Designing a minibinder against peptide deformylase

The target is peptide deformylase from a Chloroflexota bacterium.

Target sequence: MQLIHYPDPRLLNVCPPVEGQLDLKERRALVASMFGVMSKHHGGVGLAAPQVGLNVRMFVWMQKGFGQAIWNPVLSCLSGCMESTEGCLSLPKVNVTIQRATSSIITGVGVNGKPLRLIGDQNTTRIWQHEIDHLDGKLIIDNMGLDDRNSNRDALRTLLKNTVA

Starting binder: MEEKIDKLTEVIMEEFKNNPKGAKEAILKAFKEIFGDEDFDKEKAEKDLKDLIERAEMLYNAVKPYGELEVARKNIKEMIEDFLKEQ

This is the structural model for those sequences.
Amino acid sequence: MQLIHYPDPRLLNVCPPVEGQLDLKERRALVASMFGVMSKHHGGVGLAAPQVGLNVRMFVWMQKGFGQAIWNPVLSCLSGCMESTEGCLSLPKVNVTIQRATSSIITGVGVNGKPLRLIGDQNTTRIWQHEIDHLDGKLIIDNMGLDDRNSNRDALRTLLKNTVA
Amino acid sequence: MEEKIDKLTEVIMEEFKNNPKGAKEAILKAFKEIFGDEDFDKEKAEKDLKDLIERAEMLYNAVKPYGELEVARKNIKEMIEDFLKEQ
């Protein structure tokens, strides 16, 4: 299992909901493998399945030193607004300032295969919005303002050069 | 070299299990004992190893509740292999 980088087209897929039942062992193994990938990179706090080339509607994140995972996530009750300067493991050396909600509720299926409902604080709500964007084929660079386009120009050129044969 | 990598991997896993508060210092000491005959830039190696230990501890703690410590062991071994390539 390997991290993929922009401009890999798998990052642009809209991940379908997971249908049917993965057994508990398969769910745990997937979660552990994704944390394995995330841990090889400095500063990783969340990772979505398309970032490892999987067209699966799930992501993992760290919350207060614990690993969490969710399938078929839906955000609701979004409120508040803040600026967040964010990076992405699939966009090395890129940082973008984005408007994010600061409170939310997430629902989906947990690692145990049962319904999961969590209330998000500011930091967790930011992470959930970031990871769900990945599941919808969206990157933090999609709606950059002029300042961010200028400041990230060299990093994005480098990423495009590394993938052009 | 494989024997040294396996030794350090096991020290890391045992220290996270048995000595989480002292693990970083113990792992740094074990690295010096296991790899002391290698011709490394000692300041660069120690800095890079401190970063590795932090990432390894995060992984260990992330997967422990799921019973997937063998995944942690495998990835920590890979981290050590990658670290050594950069030395």

All structures and changes in binding described here are computer predictions, not laboratory measurements.

1. What do the binder substitutions D51E, L59E and Y66K do? Prediction: The effect is strongly negative, so the starting design remains the baseline, the best design so far. Binder Leu59 rests against target Phe35, Gly36 and Ser39, and binder Tyr66 against target Arg28, Val31, Gly67 and Val111. Charges probably suit these largely nonpolar contacts poorly, though the variant has no reliable pose to inspect.

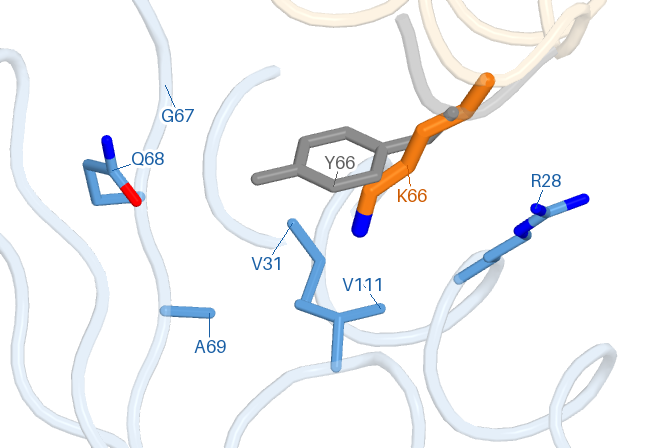
Y66K laid onto the earlier pose, with the old side chain gray, the new one orange, and target residues including Arg28, Val31 and Val111 blue. Throughout, dashed lines are the polar contacts of just the one model drawn; some don't hold up in repeat predictions, and the text doesn't count them.

2. How does the baseline respond to E68M, N75E and E78W? Prediction: A large negative effect rules this set out, and its placement is uncertain. In the baseline, target Lys40 forms a hydrogen bond with binder Asn75 and a salt bridge with binder Glu78. Tryptophan cannot keep that charge pairing, which may be part of the cost.

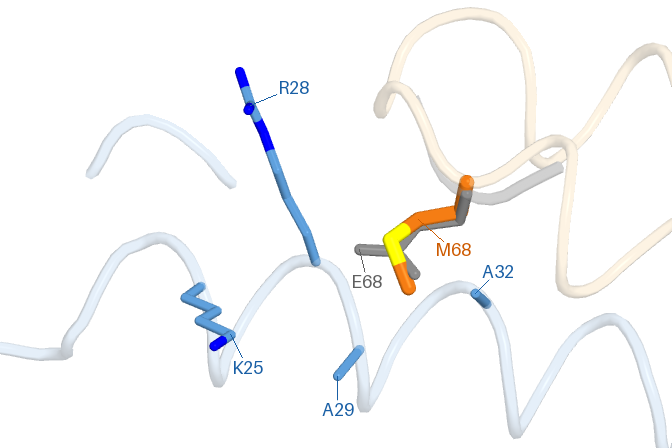
E68M beside target Lys25, Arg28, Ala29 and Ala32.

3. What about L59V with E68R? Prediction: The effect is sharply negative, with no dependable pose. Binder Glu68 lies against target Arg28 and Ala32, so arginine could bring two positive charges together. Valine, being shorter than leucine, may also struggle to reach target Phe35.

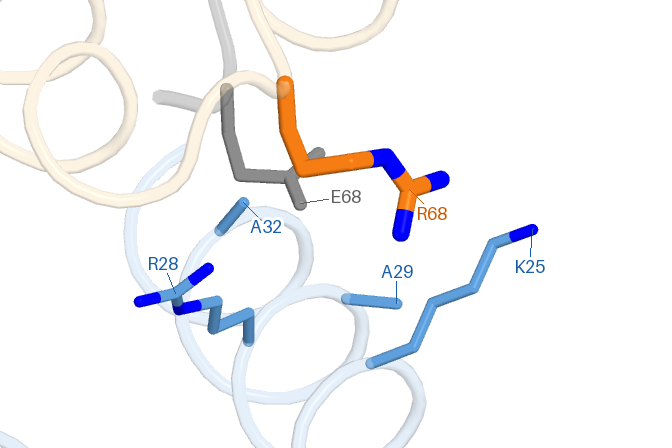
E68R with target Lys25, Arg28 and Ala32.

4. What happens with M58Y and L59D? Prediction: This pair has a strongly negative effect and cannot be placed with confidence. Binder Met58 normally fits against target Met38, Ser39 and Met62. A rigid ring may fit there less well than flexible methionine, while aspartate at binder position 59 would put a charge beside target Phe35.

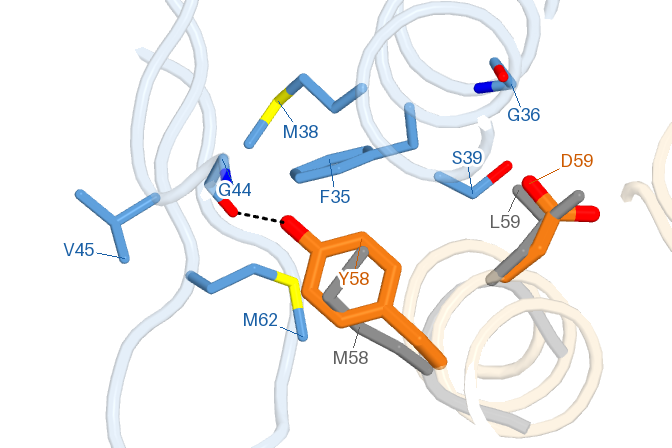
M58Y and L59D near target Phe35, Met38, Ser39 and Met62.

5. How do L59S, Y66Q and N75A fare? Prediction: The effect is large and negative, leaving the baseline unchanged. No trustworthy pose emerges. Polar side chains replace the leucine against target Phe35 and the ring against target Val31 and Val111, so lost hydrophobic contact is a plausible cause.

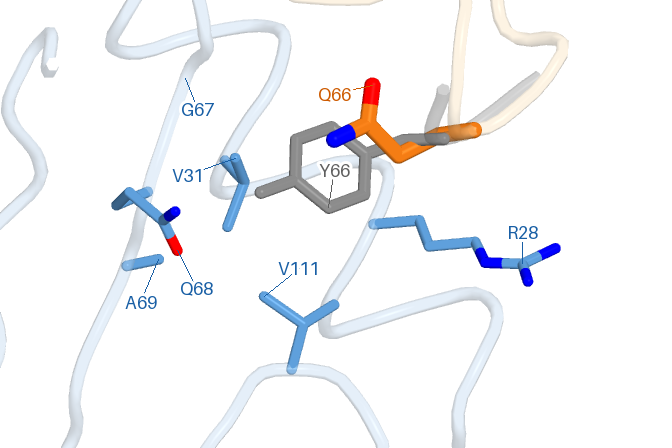
Y66Q laid onto the earlier pose, among target Arg28, Val31, Gly67 and Val111.

6. What comes of A62G and E68Q? Prediction: The effect is strongly positive, and both substitutions enter the baseline. Binder Ala62 sits against target Phe35 and Met62, whereas glycine only grazes them. Binder Asn61 gains a backbone-to-backbone hydrogen bond with target Gly67, and binder Val63 reaches target Phe35, although binder Asn75 loses its bond to target Lys40. Removing a methyl group may let the helix settle closer. Glutamine keeps the contacts with target Arg28 and Ala32, and the credit cannot be divided between the two changes.

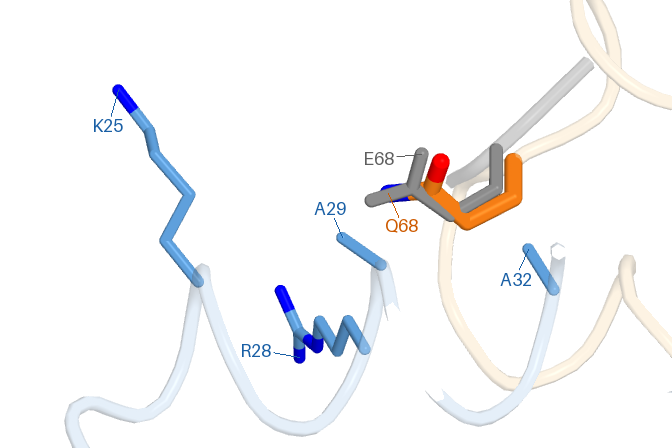
E68Q alongside target Arg28, Ala29 and Ala32.

7. What do M58L and E78Y do to this baseline? Prediction: Their effect is heavily negative, and neither is kept. Binder Met58 now touches target Phe35 as well as Met38, Ser39 and Met62, while binder Glu78 only brushes target Lys40. Branched leucine may fit methionine's space badly, but the pose is too uncertain to tell.

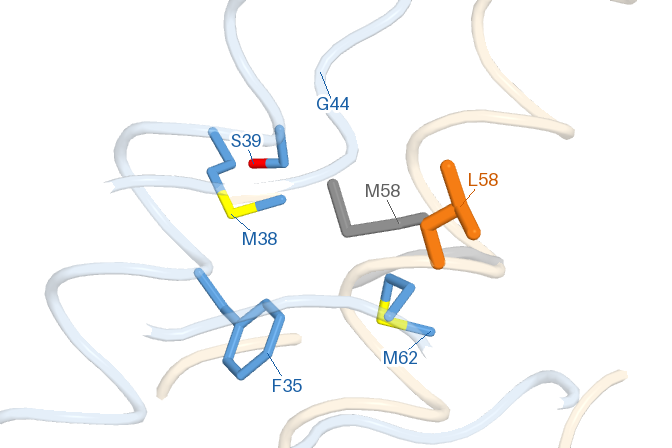
M58L laid onto the earlier pose, with target Phe35, Met38, Ser39 and Met62.

8. What if the substitutions are R55Y and N61W? Prediction: A strongly negative effect follows, without a credible pose. Binder Arg55 hydrogen-bonds to the backbone of target Ser39 and leans on target His41, an arrangement tyrosine is unlikely to copy. Bulky tryptophan might also disturb the backbone bond to target Gly67.

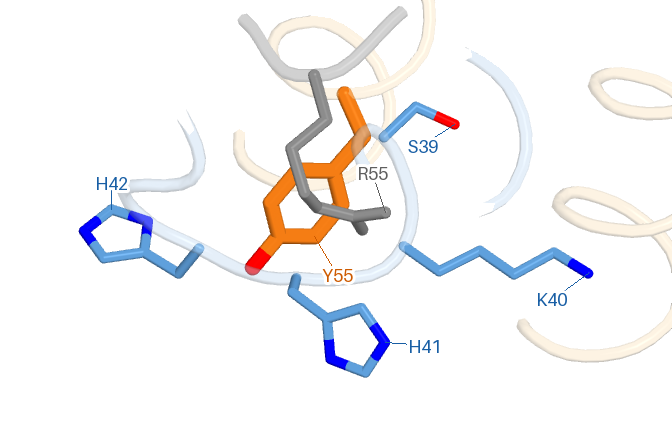
R55Y near target Ser39, Lys40, His41 and His42.

9. How does the design take R55K, Y66A and V71I? Prediction: The effect is negative by a wide margin. Lysine touches target Ser39 and Lys40 but lacks arginine's hydrogen bond. Alanine keeps contact with target Val31 and bonds through its backbone to target Arg28, yet gives up target Gly67 and Val111. Since isoleucine still meets target Ala32, the other two substitutions look the likelier causes.

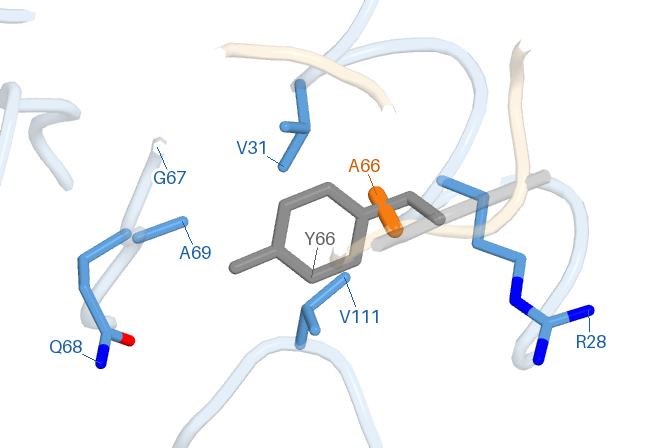
Y66A among target Arg28, Val31, Gly67 and Val111.

10. What follows from D51E, G62A and Q68V? Prediction: Together they have a large negative effect and leave the pose unresolved. Alanine restores the methyl group near target Phe35 and Met62, glutamate lengthens the side chain that bonds to target His42, and valine is a poor helix former. Any of these could contribute.

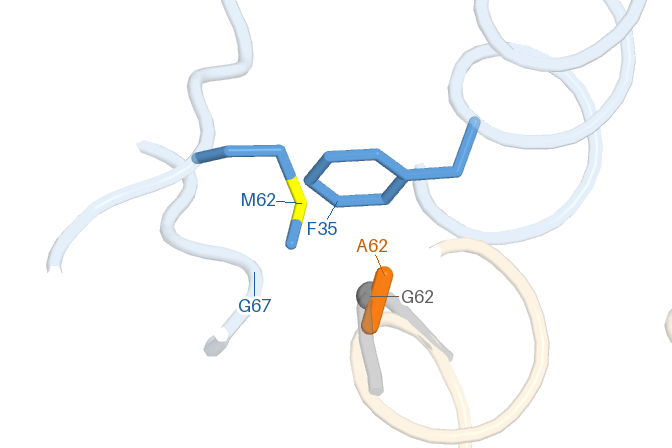
G62A beside target Phe35, Met62 and Gly67.

11. What is the result of Q68N with V71Y? Prediction: The effect is strongly negative. Asparagine bonds to the backbone of target Arg28, and tyrosine extends valine's contact with target Ala32 to Ser33 and Gly36. However, binder Val63 loses target Phe35. The larger ring may wedge the helices apart, a reminder that added contacts need not improve a design.

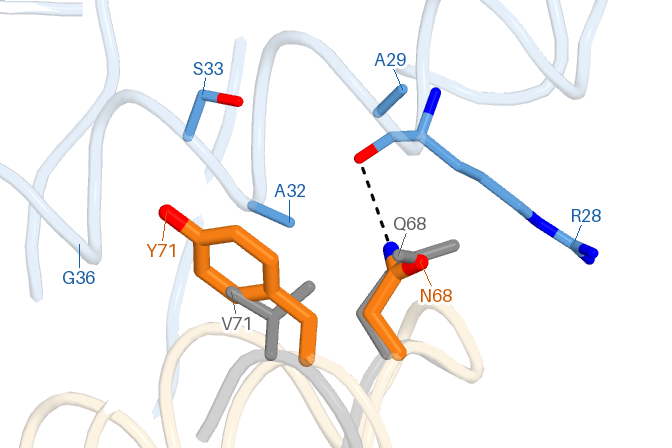
Q68N and V71Y with target Arg28, Ala32, Ser33 and Gly36.

12. Where do L59I, Q68L and M79Q lead? Prediction: They lead to a steeply negative effect and no reliable placement. Binder Leu59 and Met79 both meet target Ser39 in the baseline, and the leucine also meets target Phe35. Isoleucine preserves the hydrophobic character but moves the branch, so shape may matter, although the other substitutions cloud that reading.

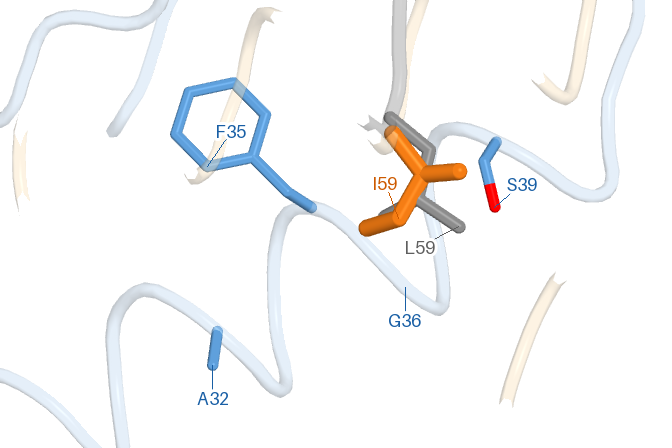
L59I near target Ala32, Phe35, Gly36 and Ser39.

13. What about V63Y, Y66N and Q68Y? Prediction: The effect is strongly negative, and the baseline stands. Two tyrosines could crowd the surface around target Ala32, while asparagine removes the ring that covers target Val31 and Val111. With the pose in doubt, both explanations are tentative.

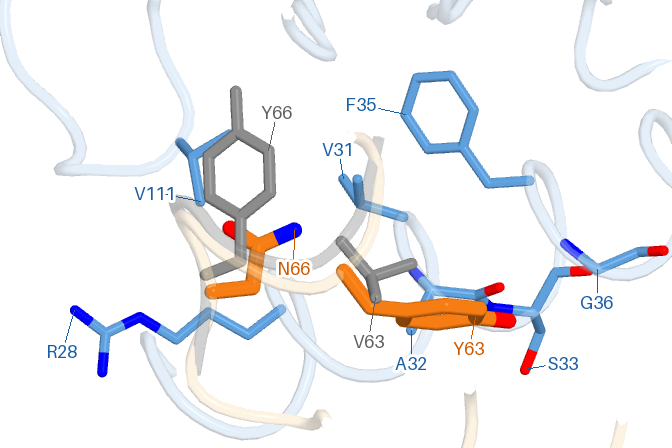
Y66N and V63Y laid onto the earlier pose, with target Val31, Ala32, Phe35 and Val111.

14. How do N61H, Y66F and E78D fare? Prediction: The effect is positive, and all three join the baseline. Phenylalanine gives up tyrosine's hydrogen bond to target Gly67 and its contact with target Arg28. It still lies against target Val31, Gly67 and Val111, and adds target Gln68 and Ala69. The ring may nestle better without its hydroxyl, though that change is not tested alone. Histidine preserves the backbone bond to target Gly67, and aspartate makes no lasting contact.

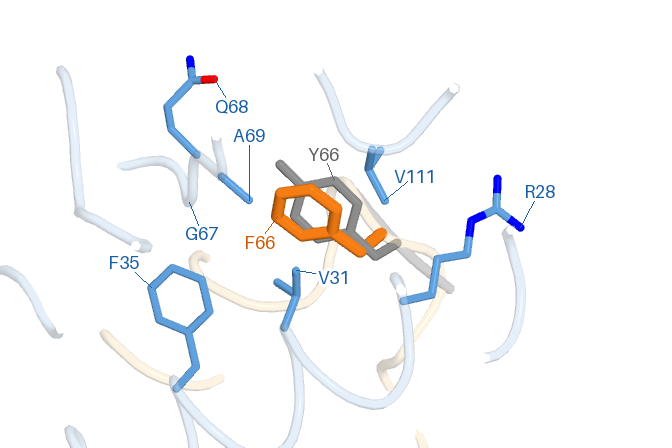
Y66F among target Val31, Gly67, Gln68, Ala69 and Val111.

15. What do E54S and R55K change? Prediction: The effect is negative, so the pair is dropped. Binder Glu54 hardly reaches target His42, and serine has no stable partner. Lysine retains contact with target Ser39 but loses arginine's hydrogen bond to it, along with target His41 and His42. Those losses probably matter more, and binder Met79 also slips off target Ser39.

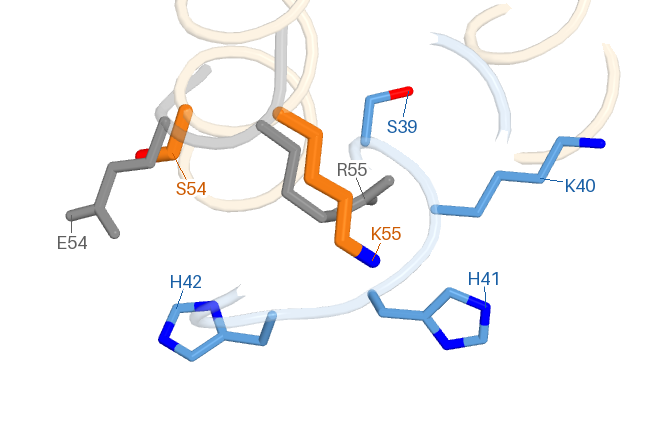
R55K and E54S beside target Ser39, His41 and His42.

16. What happens with R55Q and P65F? Prediction: A large negative effect results. The new ring rests on the target's Phe66, which proline only skims, but glutamine keeps just the contact with target Ser39, without the hydrogen bond. Binder Asp51, Met58 and Leu59 lose target His42, Phe35 and Ser39 respectively, suggesting a loosening along the helix.

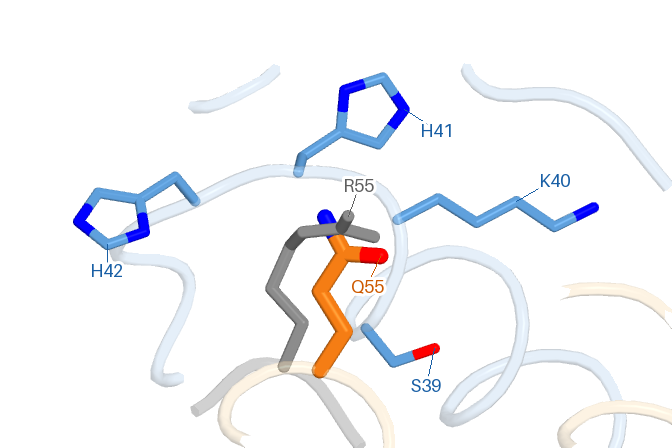
R55Q with target Ser39, Lys40, His41 and His42.

17. How does the baseline respond to L59Y, Q68N and V71A? Prediction: The effect is sharply negative. Tyrosine and asparagine gain hydrogen bonds to the target backbone at Ala32 and Arg28 respectively, while alanine nearly loses valine's contact with target Ala32. These contacts do not readily explain so large a drop.

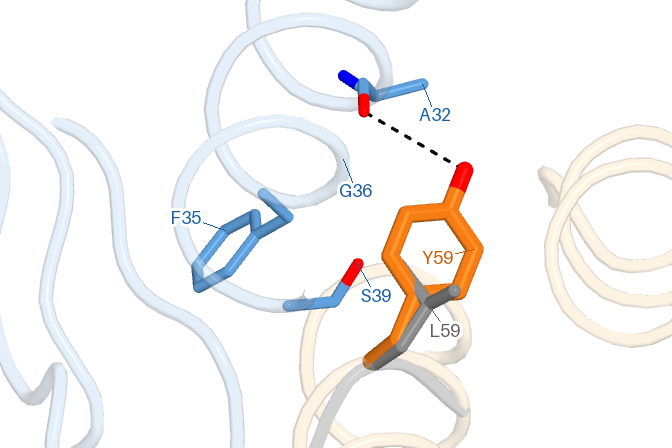
L59Y alongside target Ala32, Phe35, Gly36 and Ser39.

18. What comes of E54Q, R55M and Q68Y? Prediction: The effect is strongly negative, with no convincing pose, and the baseline is retained. Methionine cannot donate arginine's hydrogen bond to target Ser39, and tyrosine may be too bulky beside target Arg28 and Ala32.

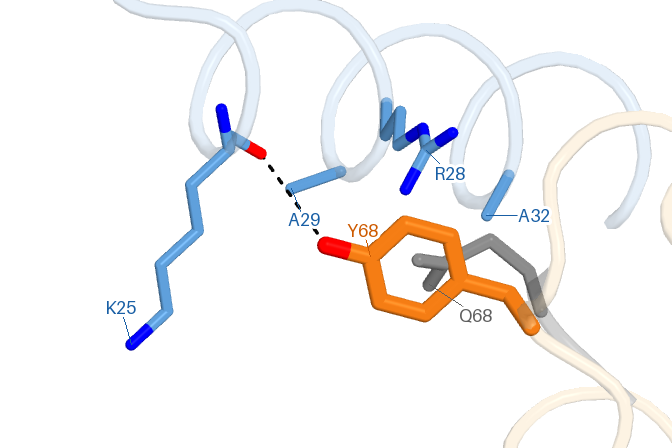
Q68Y near target Lys25, Arg28, Ala29 and Ala32.

The best design overall comes from trial 14 and carries N61H, A62G, Y66F, E68Q and E78D. Its predicted binding is far better than that of the starting design, and its interface is modelled with confidence.

Final binder: MEEKIDKLTEVIMEEFKNNPKGAKEAILKAFKEIFGDEDFDKEKAEKDLKDLIERAEMLYHGVKPFGQLEVARKNIKDMIEDFLKEQ

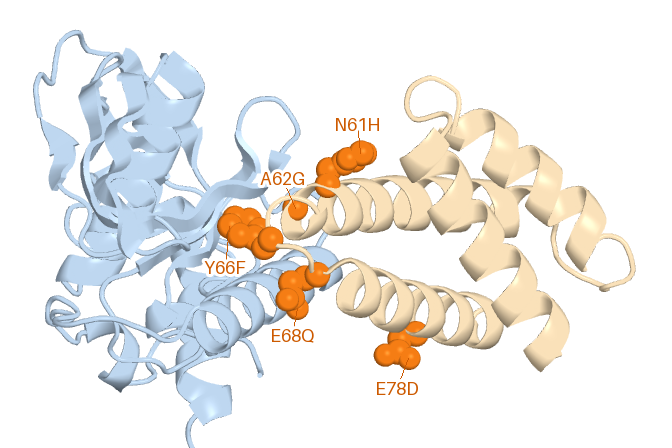
The final complex, with the target pale blue, the binder pale orange and the side chains that differ from the start as orange spheres.

What does this target want from a binder? Every trial changes several residues, so preferences at single positions are inferences. The predictions favor a hydrophobic center, with binder Met58, Leu59 and Val63 around target Phe35, and binder Phe66 against target Val31, Ala69 and Val111. Binder Val71 and Met79 extend this surface to target Ala32 and Ser39. Glycine at binder position 62, paired with neutral glutamine at 68, appears to allow a close fit in which the backbone of binder residue 61 bonds to target Gly67.

At the polar edge, the predictions favor keeping binder Arg55 for the backbone of target Ser39, and binder Asp51 for target His42. A salt bridge to target Lys40 seems dispensable. They disfavor combinations that replace binder Arg55, Met58 or Leu59, even with similar residues, remove the aromatic ring at binder position 66, or crowd target Ala32 with large side chains.